# Antibody substitutions against an archaeal BFN domain-containing protein

The target was a BFN domain-containing protein from Archaea.

Target sequence: MPDELPDTDEEYVLAKISYVGFADPRGQEGIVKLKTFEGKEFPMRAFSGEVARHILRFRDGDKNTIPTIYNLVEEIAVIQDLLLMEVRVYQSGSVLRANLYFKSRKENLVLRNYRASDSIALAAYYDVPIKVRKKLFEEAIQQ

Starting antibody Fv, numbered sequentially along each chain: VH: QVQLVQSGAEVKKPGSSVKVSCKVSGGSFSLSLINWVRQAPGQGLEWMGRILPIDGSTNYAQKFQGRVTITADESTSTAYMELSSLRSEDTAVYYCARHLRPRNVPIWGQGTMVTVSS VL: DIQMTQSPSSLSASVGDRVTITCQASQDIRGRLNWYQHKPGKAPNLLISDRNRLQTGVPSRFSGSGSGTHFTFTISSLQPEDIATYYCQHNENQLGMTFGQGTKLEIK

Predicted starting complex, target first:
Amino acid sequence: MPDELPDTDEEYVLAKISYVGFADPRGQEGIVKLKTFEGKEFPMRAFSGEVARHILRFRDGDKNTIPTIYNLVEEIAVIQDLLLMEVRVYQSGSVLRANLYFKSRKENLVLRNYRASDSIALAAYYDVPIKVRKKLFEEAIQQ
Amino acid sequence: QVQLVQSGAEVKKPGSSVKVSCKVSGGSFSLSLINWVRQAPGQGLEWMGRILPIDGSTNYAQKFQGRVTITADESTSTAYMELSSLRSEDTAVYYCARHLRPRNVPIWGQGTMVTVSS
Amino acid sequence: DIQMTQSPSSLSASVGDRVTITCQASQDIRGRLNWYQHKPGKAPNLLISDRNRLQTGVPSRFSGSGSGTHFTFTISSLQPEDIATYYCQHNENQLGMTFGQGTKLEIK
Repeated sequence: MPDELPDTDEEYVLAKISYVGFADPRGQEGIVKLKTFEGKEFPMRAFSGEVARHILRFRDGDKNTIPTIYNLVEEIAVIQDLLLMEVRVYQSGSVLRANLYFKSRKENLVLRNYRASDSIALAAYYDVPIKVRKKLFEEAIQQ
Repeated sequence: QVQLVQSGAEVKKPGSSVKVSCKVSGGSFSLSLINWVRQAPGQGLEWMGRILPIDGSTNYAQKFQGRVTITADESTSTAYMELSSLRSEDTAVYYCARHLRPRNVPIWGQGTMVTVSS
Repeated sequence: DIQMTQSPSSLSASVGDRVTITCQASQDIRGRLNWYQHKPGKAPNLLISDRNRLQTGVPSRFSGSGSGTHFTFTISSLQPEDIATYYCQHNENQLGMTFGQGTKLEIK
């Protein structure tokens, strides 16, 4: 239990979505790349095409054509006086996970261990920072 | 349905300070980004800074860093912008603007004329 | 910091003319650019969001296009009530608002 909570801000680096696309002609699998300001890239596969399409819509400013689950999350958060502030992506075992950082009037809330793909799409919807654990770049370099 | 009402026009002397208020009604205040924008005569729109009331965090334009202070009072749903060390070139109309999210359509206050003259 | 540069700085045109204003961003901002109309004595008025999304109640003679670093605002047939200064504007996350220097539009 002690080593699996990657919570310190110093362990993370700010990234942007540098690319969104599809791995196949039918658009069933999405590809997302994150890029740090220093220029390091972190490619992500195993996005559904639907999630990738949502990310593309949100990056173009279209979040209201048809309300989706992302709109529902925002509506519930507003009712509960919560605001998403950032998303932090890390590896847990063989999969990528994310923690969602909400600001509140009473106490800050961290919702933990969500799928990285859904969490990145939510960050694009909210237009908030995405941070990536620095350890992920060390593992990629050693490959 | 959301409305922003600003305090009235002011005439100030150089070297003094001005504090403009912006009361938000009809919507969430705490989760809103409250921006301050001004326009001097013959000049363009100029962003000054913003506050997020829920945590009090601020961000200021470099030009105004050190002279502007933006605050929020959640109990009255009112944001304030204070500009110190006034000069004649600070004569402008000052606007507050409220965004629930950066991409939402902002709601603007009516503007507050501040005249700085000796 | 991202800077927005508009061209031209001022413009005179006749009623019925097609008017084009451009905006260049110092960095790639994708489609995250807005167009405002500002008339003396009134608050700024958002006409177009996210490069090409016309706001409710805004006449269809207004349009926007572009992406990345180059954006265009067009009035297809200029009307007398379109006398104003026009601004491009960009938001970056929750940091704030960035405005172009403005284009003053006058009718001959």

Every structure described here, and every rise, fall or lack of change in binding, is a computed estimate rather than a measurement.

## Heavy-chain CDR-H1 and CDR-H2

The first mutant had methionine in place of heavy-chain Leu52, a CDR-H2 residue that rested against target Leu83 and Met85. The substitution was predicted to diminish binding relative to the starting design, which remained the baseline. No reliable pose emerged. Methionine is also hydrophobic, so leucine's branched, less flexible shape may have mattered.

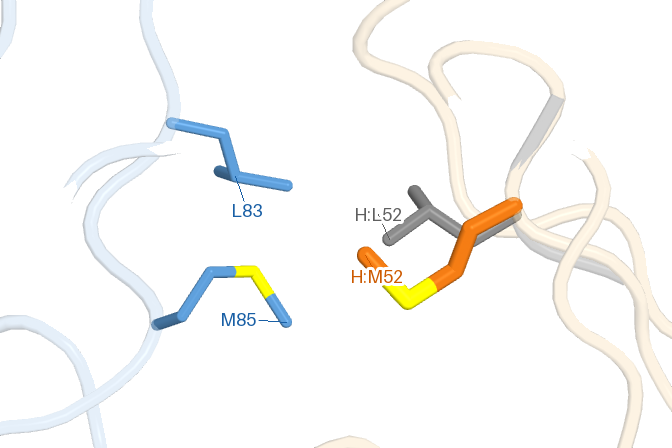
Methionine in place of heavy-chain Leu52 near target Leu83 and Met85, with the old side chain gray, the new one orange and target residues blue. Dashes in these pictures mark polar contacts in a single prediction; the discussion ignores those that don't recur across predictions.

In CDR-H1, heavy-chain Leu31 lay against target Val78, Asp81 and Leu82. Alanine in its place was predicted to diminish binding and was not kept. The complex could not be modelled with confidence, but a methyl group probably covered too little of this largely nonpolar patch.

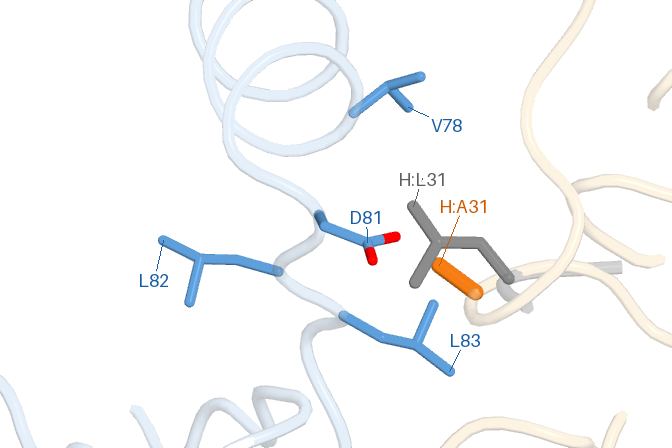
Alanine in place of heavy-chain Leu31, with target Val78, Asp81, Leu82 and Leu83.

Next came serine in place of heavy-chain Ile54, whose side chain met target Lys103, Ser104 and Arg105 from CDR-H2. Predicted binding diminished, so isoleucine stayed. The mutant's placement was uncertain. Lysine and arginine have long aliphatic stems, which isoleucine could plausibly cover better than a small polar residue could.

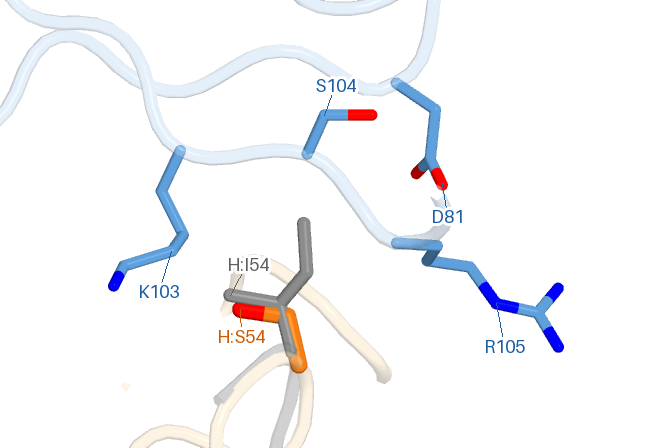
Serine in place of heavy-chain Ile54, laid onto the earlier pose beside target Asp81, Lys103, Ser104 and Arg105.

One mutant combined tyrosine in place of heavy-chain Leu31, glutamate in place of heavy-chain Ile54 and leucine in place of light-chain Asp50. The heavy-chain residues had made the contacts just described, while Asp50, in CDR-L2, had touched target Gly61. Together the substitutions were predicted to diminish binding, and the baseline stood. There was no dependable pose, and no single substitution could be blamed.

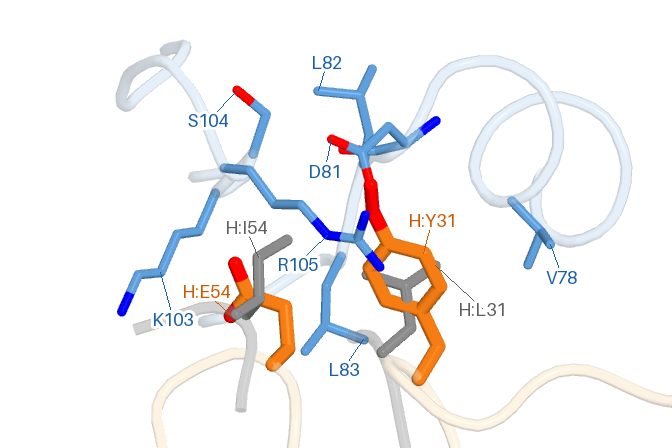
Tyrosine in place of heavy-chain Leu31 and glutamate in place of heavy-chain Ile54, with target Val78, Asp81, Leu82, Leu83 and Lys103 to Arg105.

Heavy-chain Gly56, in CDR-H2, had no lasting contact with the target. Aspartate in its place was predicted to boost binding, and this mutant became the baseline. The aspartate made no lasting contact either, although heavy-chain Ser28 gained a hydrogen bond to target Asp81. An indirect effect on loop shape was possible, but the contacts did not establish a cause.

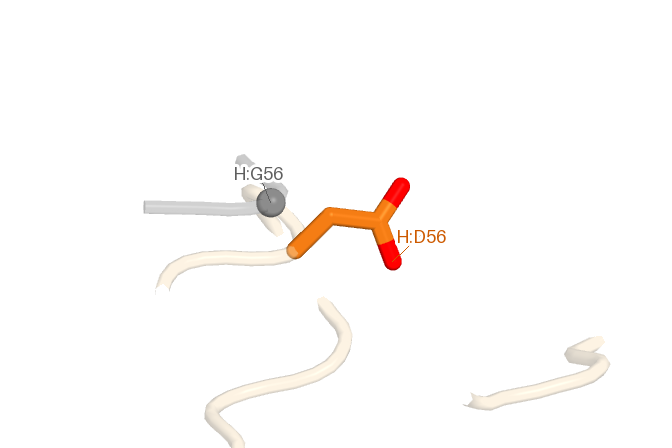
Aspartate in place of heavy-chain Gly56, with no target residue near enough to draw.

The next substitution put aspartate in place of heavy-chain Pro53, whose backbone formed a hydrogen bond with target Arg105. It was predicted to diminish binding sharply and was dropped. No trustworthy pose was found. Proline's ring may have held CDR-H2 in a shape that mattered more than a negative charge near the arginine.

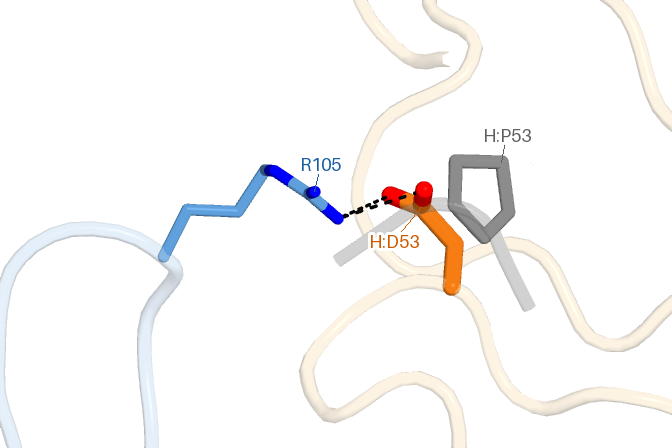
Aspartate in place of heavy-chain Pro53, beside target Arg105.

## Light-chain CDR-L1

Light-chain Arg30 lay against target Arg59 and hydrogen-bonded to its backbone, despite their like charges. With tyrosine in its place, predicted binding diminished, and the baseline was unchanged. The antibody shifted, and the tyrosine settled against target Lys16 and Ser18. Some CDR-H2 contacts appeared, but heavy-chain Ser28, heavy-chain Leu31 and light-chain Asp50 lost their contacts with target Asp81, Leu82 and Gly61, respectively. The arginine's help in positioning the antibody may have outweighed any repulsion.

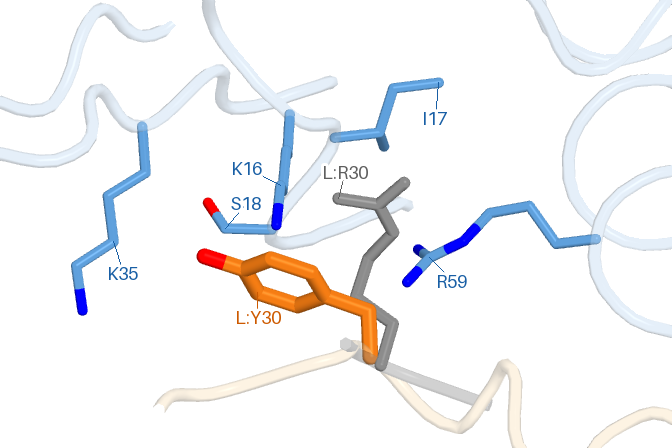
Tyrosine in place of light-chain Arg30, with the old binder laid onto the new pose near target Lys16, Ile17, Ser18, Lys35 and Arg59.

## Across the heavy-chain loops

Glutamine was tried in place of heavy-chain His99, a CDR-H3 residue with no persistent target contact. The calculation predicted greatly diminished binding, so histidine was retained. The mutant had no well-defined pose. Target contacts could not explain the loss, though the histidine may have supported the loop from within.

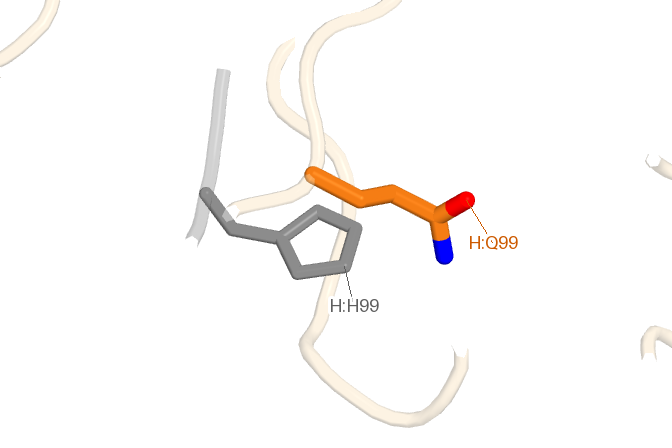
Glutamine in place of heavy-chain His99, with no target residue within drawing range.

Heavy-chain Ile54 touched target Lys103, Ser104 and Arg105, and in this baseline its backbone also hydrogen-bonded to that arginine. Alanine in its place was predicted to diminish binding severely and was discarded. The pose was again uncertain. Together with the serine result, this suggested that the position needed nonpolar bulk.

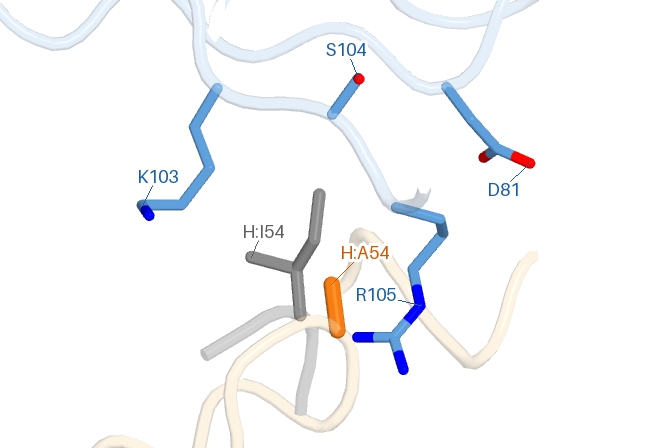
Alanine in place of heavy-chain Ile54, laid onto the earlier pose with target Asp81, Lys103, Ser104 and Arg105.

Another mutant carried valine in place of heavy-chain Leu52, phenylalanine in place of heavy-chain Leu100 and arginine in place of heavy-chain Pro102. Leu52 had touched target Leu83, while in CDR-H3 Leu100 had met target Val78 and Pro102 had nestled against target Glu74, Tyr125 and Tyr126. The set was predicted to diminish binding and was not adopted. Phenylalanine kept the Val78 contact, but valine only grazed Leu83, and arginine scarcely reached Glu74 and Tyr126. Light-chain Asn93 gained contact with target Asp127, while heavy-chain Ser28 lost its hydrogen bond. Looser packing was a plausible cause, though the substitutions were not separated.

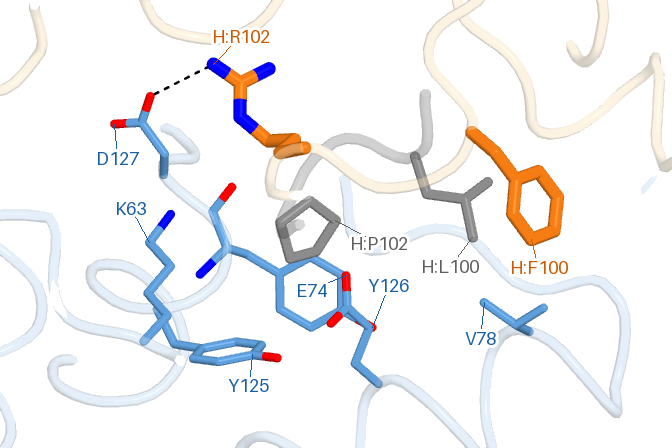
Arginine in place of heavy-chain Pro102 and phenylalanine in place of heavy-chain Leu100, with target Lys63, Glu74, Val78 and Tyr125 to Asp127.

Methionine was then put in place of heavy-chain Leu31, which contacted target Val78, Asp81, Leu82 and Leu83. Predicted binding diminished greatly, and leucine stayed. No convincing pose resulted. Since alanine had also fared poorly, this patch seemed to want leucine's particular shape as well as its nonpolar character.

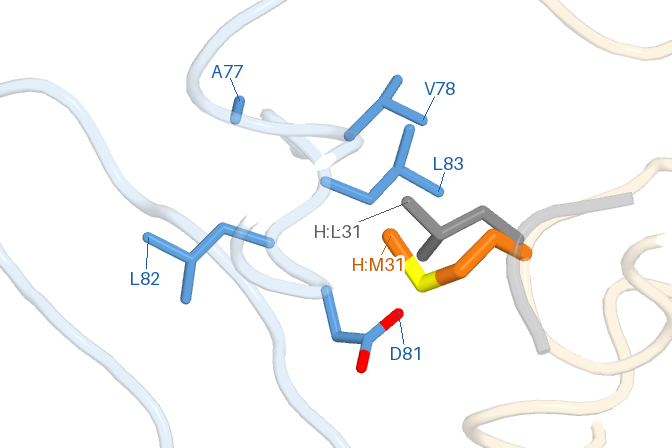
Methionine in place of heavy-chain Leu31, among target Ala77, Val78, Asp81, Leu82 and Leu83.

## CDR-H3 and the neighbouring loops

Heavy-chain Arg101 had formed a salt bridge with target Glu74 in the starting design, but by now only brushed target Leu83, Leu84, Met85, Tyr126 and Val128. Proline in its place was predicted to boost binding greatly, giving a new baseline. The proline sat against target Leu83. Heavy-chain Ser30 replaced Ser28 as the hydrogen-bond partner of target Asp81, heavy-chain Ile54 also reached Asp81, and heavy-chain Asp55 formed a salt bridge with target Lys103. A compact, uncharged ring probably suited these hydrophobic surroundings and may have stiffened the loop.

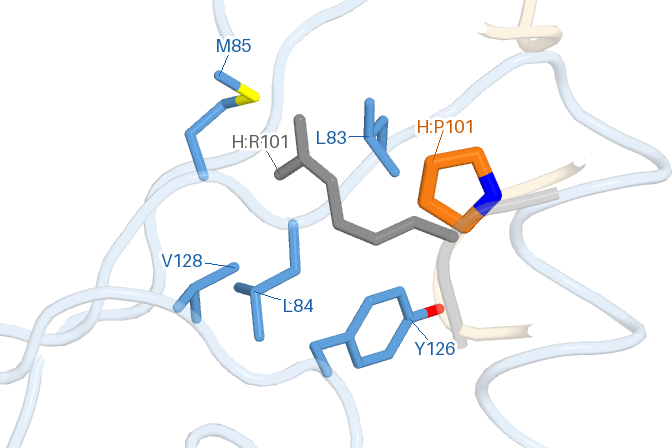
Proline in place of heavy-chain Arg101, with target Leu83, Leu84, Met85, Tyr126 and Val128.

The following mutant had arginine in place of heavy-chain Leu100, glycine in place of light-chain Asn93 and tyrosine in place of light-chain Gln94. Leu100 had rested on target Val78. In CDR-L3, Asn93 had only skimmed target Asp127, Val128 and Pro129, and Gln94 had been similarly loose against target Leu83, Leu84, Met85 and Val128. The combination was predicted to boost binding, and all three substitutions entered the baseline.

The arginine kept the Val78 contact and added a hydrogen bond to the backbone of target Leu82, while the glycine's backbone bonded to Asp127. The tyrosine lay across Leu83, Met85 and Val128 and hydrogen-bonded to the Leu84 backbone. Nearby, heavy-chain Leu31 traded target Val78 for Leu83 and Lys103, heavy-chain Ser30 moved from target Asp81 to Arg105, and heavy-chain Ile54 left Asp81. Fuller hydrophobic coverage and the new hydrogen bonds probably helped, but the credit belonged to the set.

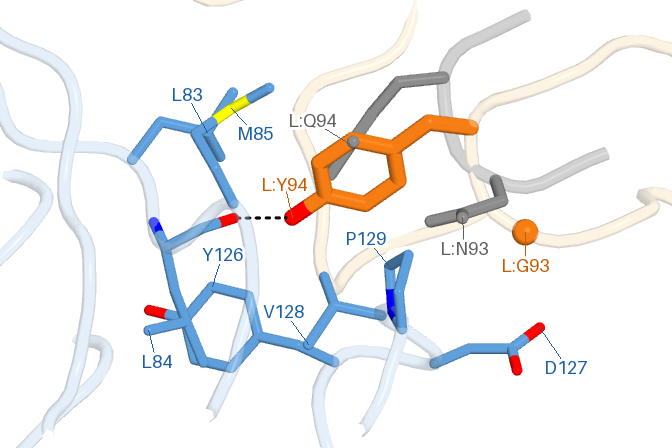
Tyrosine in place of light-chain Gln94 and glycine in place of light-chain Asn93, with target Leu83 to Met85 and Tyr126 to Pro129.

Histidine in place of heavy-chain Leu31 was paired with serine in place of heavy-chain Arg103 and lysine in place of light-chain Arg30. Leu31 had touched target Asp81, Leu82, Leu83 and Lys103, and Arg30 had lain against target Arg59. Arg103, in CDR-H3, had made a salt bridge with target Glu74 and hydrogen bonds with target Asn64 and Tyr125. This mutant was predicted to diminish binding substantially and was set aside.

The histidine hydrogen-bonded to Asp81 and still touched Leu82, and the lysine stayed against Arg59, but the serine made no stable contact. Heavy-chain Arg100 and Pro101 also lost their hold on the target. Removing Arg103's polar network may have loosened CDR-H3, although that substitution was never tested alone.

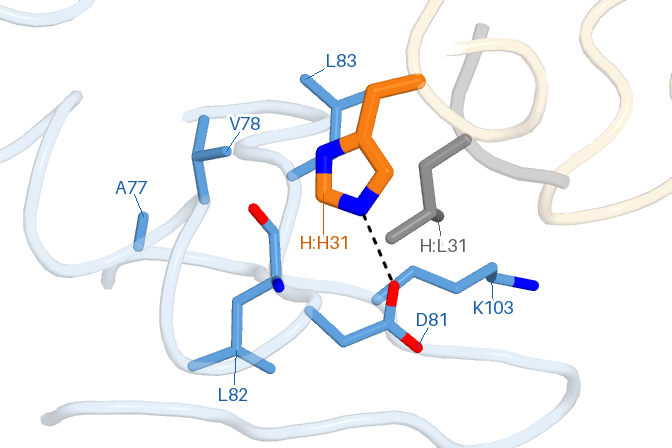
Histidine in place of heavy-chain Leu31, with target Ala77, Val78, Asp81 to Leu83 and Lys103.

Heavy-chain Pro101, seated against target Leu83, was the next site. Tyrosine in its place was predicted to diminish binding sharply, and proline remained. The tyrosine lay against target Tyr126 instead, hydrogen-bonding to the backbones of Tyr126 and Asp127. Despite some gains elsewhere, heavy-chain Leu31 lost target Leu82 and Lys103, and heavy-chain Arg100 lost its hydrogen bond. Like the original arginine, tyrosine may have been too large to seat well here.

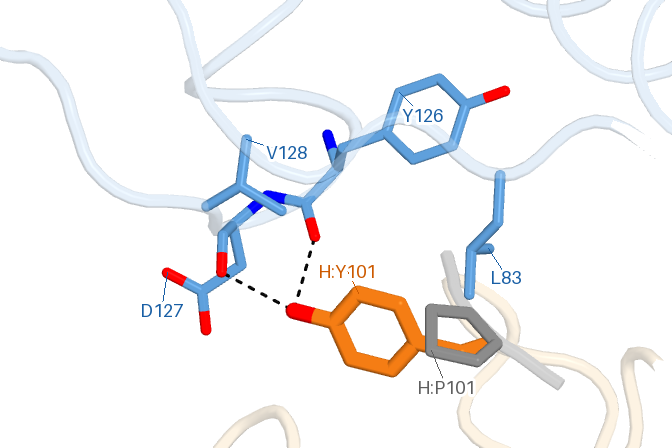
Tyrosine in place of heavy-chain Pro101, with target Leu83, Tyr126, Asp127 and Val128.

Tyrosine in place of heavy-chain Pro101 was also combined with aspartate in place of light-chain Gly31 and threonine in place of light-chain Arg51. The proline had contacted target Leu83, Gly31 in CDR-L1 had grazed target Arg59 and Asp60, and Arg51 in CDR-L2 had formed a salt bridge with that aspartate. Predicted binding diminished greatly, leaving the baseline intact. In a shifted pose, the tyrosine met target Tyr126 and hydrogen-bonded to target Glu74. The new aspartate paired with target Lys16, while the threonine found no steady partner. Tyrosine alone had produced a large predicted loss, so the light-chain substitutions did not rescue it, and their own effects remained unclear.

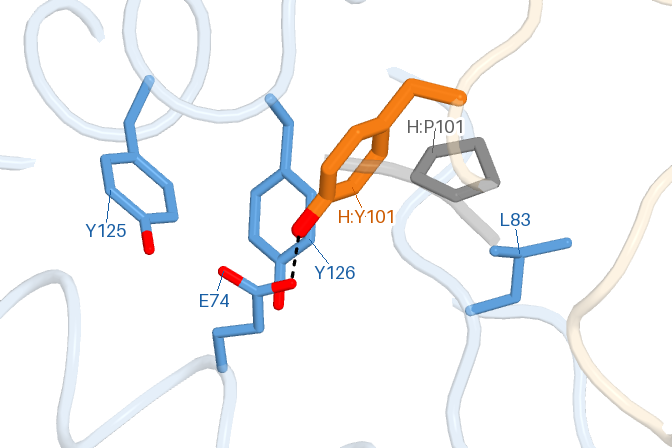
Tyrosine in place of heavy-chain Pro101, beside target Glu74, Leu83, Tyr125 and Tyr126.

Heavy-chain Pro102 fitted against target Glu74, Tyr125 and Tyr126, with a backbone hydrogen bond to target Lys63. Tyrosine in its place was predicted to diminish binding markedly and was not carried forward. It kept the hydrogen bond and the Glu74 and Tyr126 contacts but exchanged Tyr125 for target Leu83. Heavy-chain Arg100 swung from target Val78 to a salt bridge with target Glu74, and heavy-chain Leu52 lost target Met85. The larger residue probably disturbed a fit that depended on proline's compact shape.

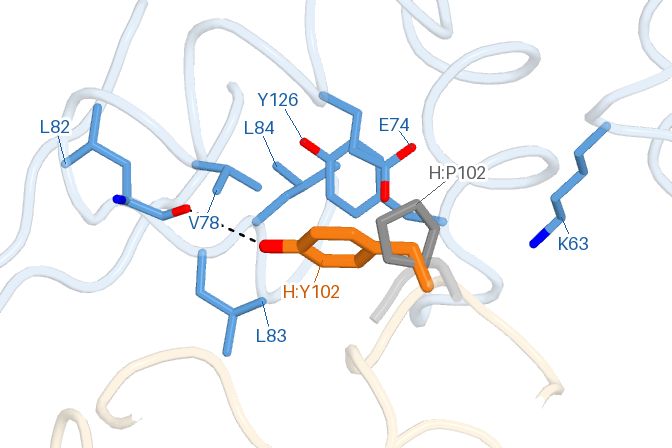
Tyrosine in place of heavy-chain Pro102, with target Lys63, Glu74, Val78, Leu82 to Leu84 and Tyr126.

## The whole interface

The best design was the thirteenth mutant, carrying heavy-chain Asp56, Arg100 and Pro101 with light-chain Gly93 and Tyr94. Its interface was modelled with confidence, and the accumulated substitutions were predicted to boost binding greatly over the start.

Final antibody Fv: VH: QVQLVQSGAEVKKPGSSVKVSCKVSGGSFSLSLINWVRQAPGQGLEWMGRILPIDDSTNYAQKFQGRVTITADESTSTAYMELSSLRSEDTAVYYCARHRPPRNVPIWGQGTMVTVSS VL: DIQMTQSPSSLSASVGDRVTITCQASQDIRGRLNWYQHKPGKAPNLLISDRNRLQTGVPSRFSGSGSGTHFTFTISSLQPEDIATYYCQHNEGYLGMTFGQGTKLEIK

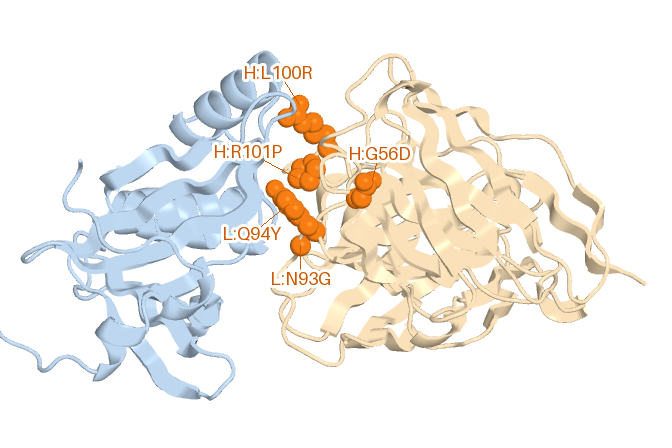
The final complex, with the target pale blue, the antibody pale orange and side chains that differ from the start as orange spheres.

The predictions favored closely fitted nonpolar side chains around target Leu82, Leu83, Met85 and Val128. Heavy-chain Leu31, Leu52 and Pro101 supplied these, along with light-chain Tyr94, which arrived in a combination. Heavy-chain Ile54 provided nonpolar bulk against target Lys103 to Arg105, and heavy-chain Pro102 a compact ring against target Tyr125 and Tyr126. Heavy-chain Pro53, Asp56 and His99 were also preferred, possibly for their effects on loop shape.

Around this core, the favored model placed arginines at heavy-chain 100 for the target Leu82 backbone and heavy-chain 103 for target Glu74. Light-chain arginines 32, 51 and 53 paired with target Asp127, Asp60 and Asp62, respectively, though none of these five arginines was tested alone. The predictions argued against small residues at heavy-chain 31 and 54, methionine at heavy-chain 31 and 52, bulky replacements for the CDR-H3 prolines, and tyrosine in place of light-chain Arg30.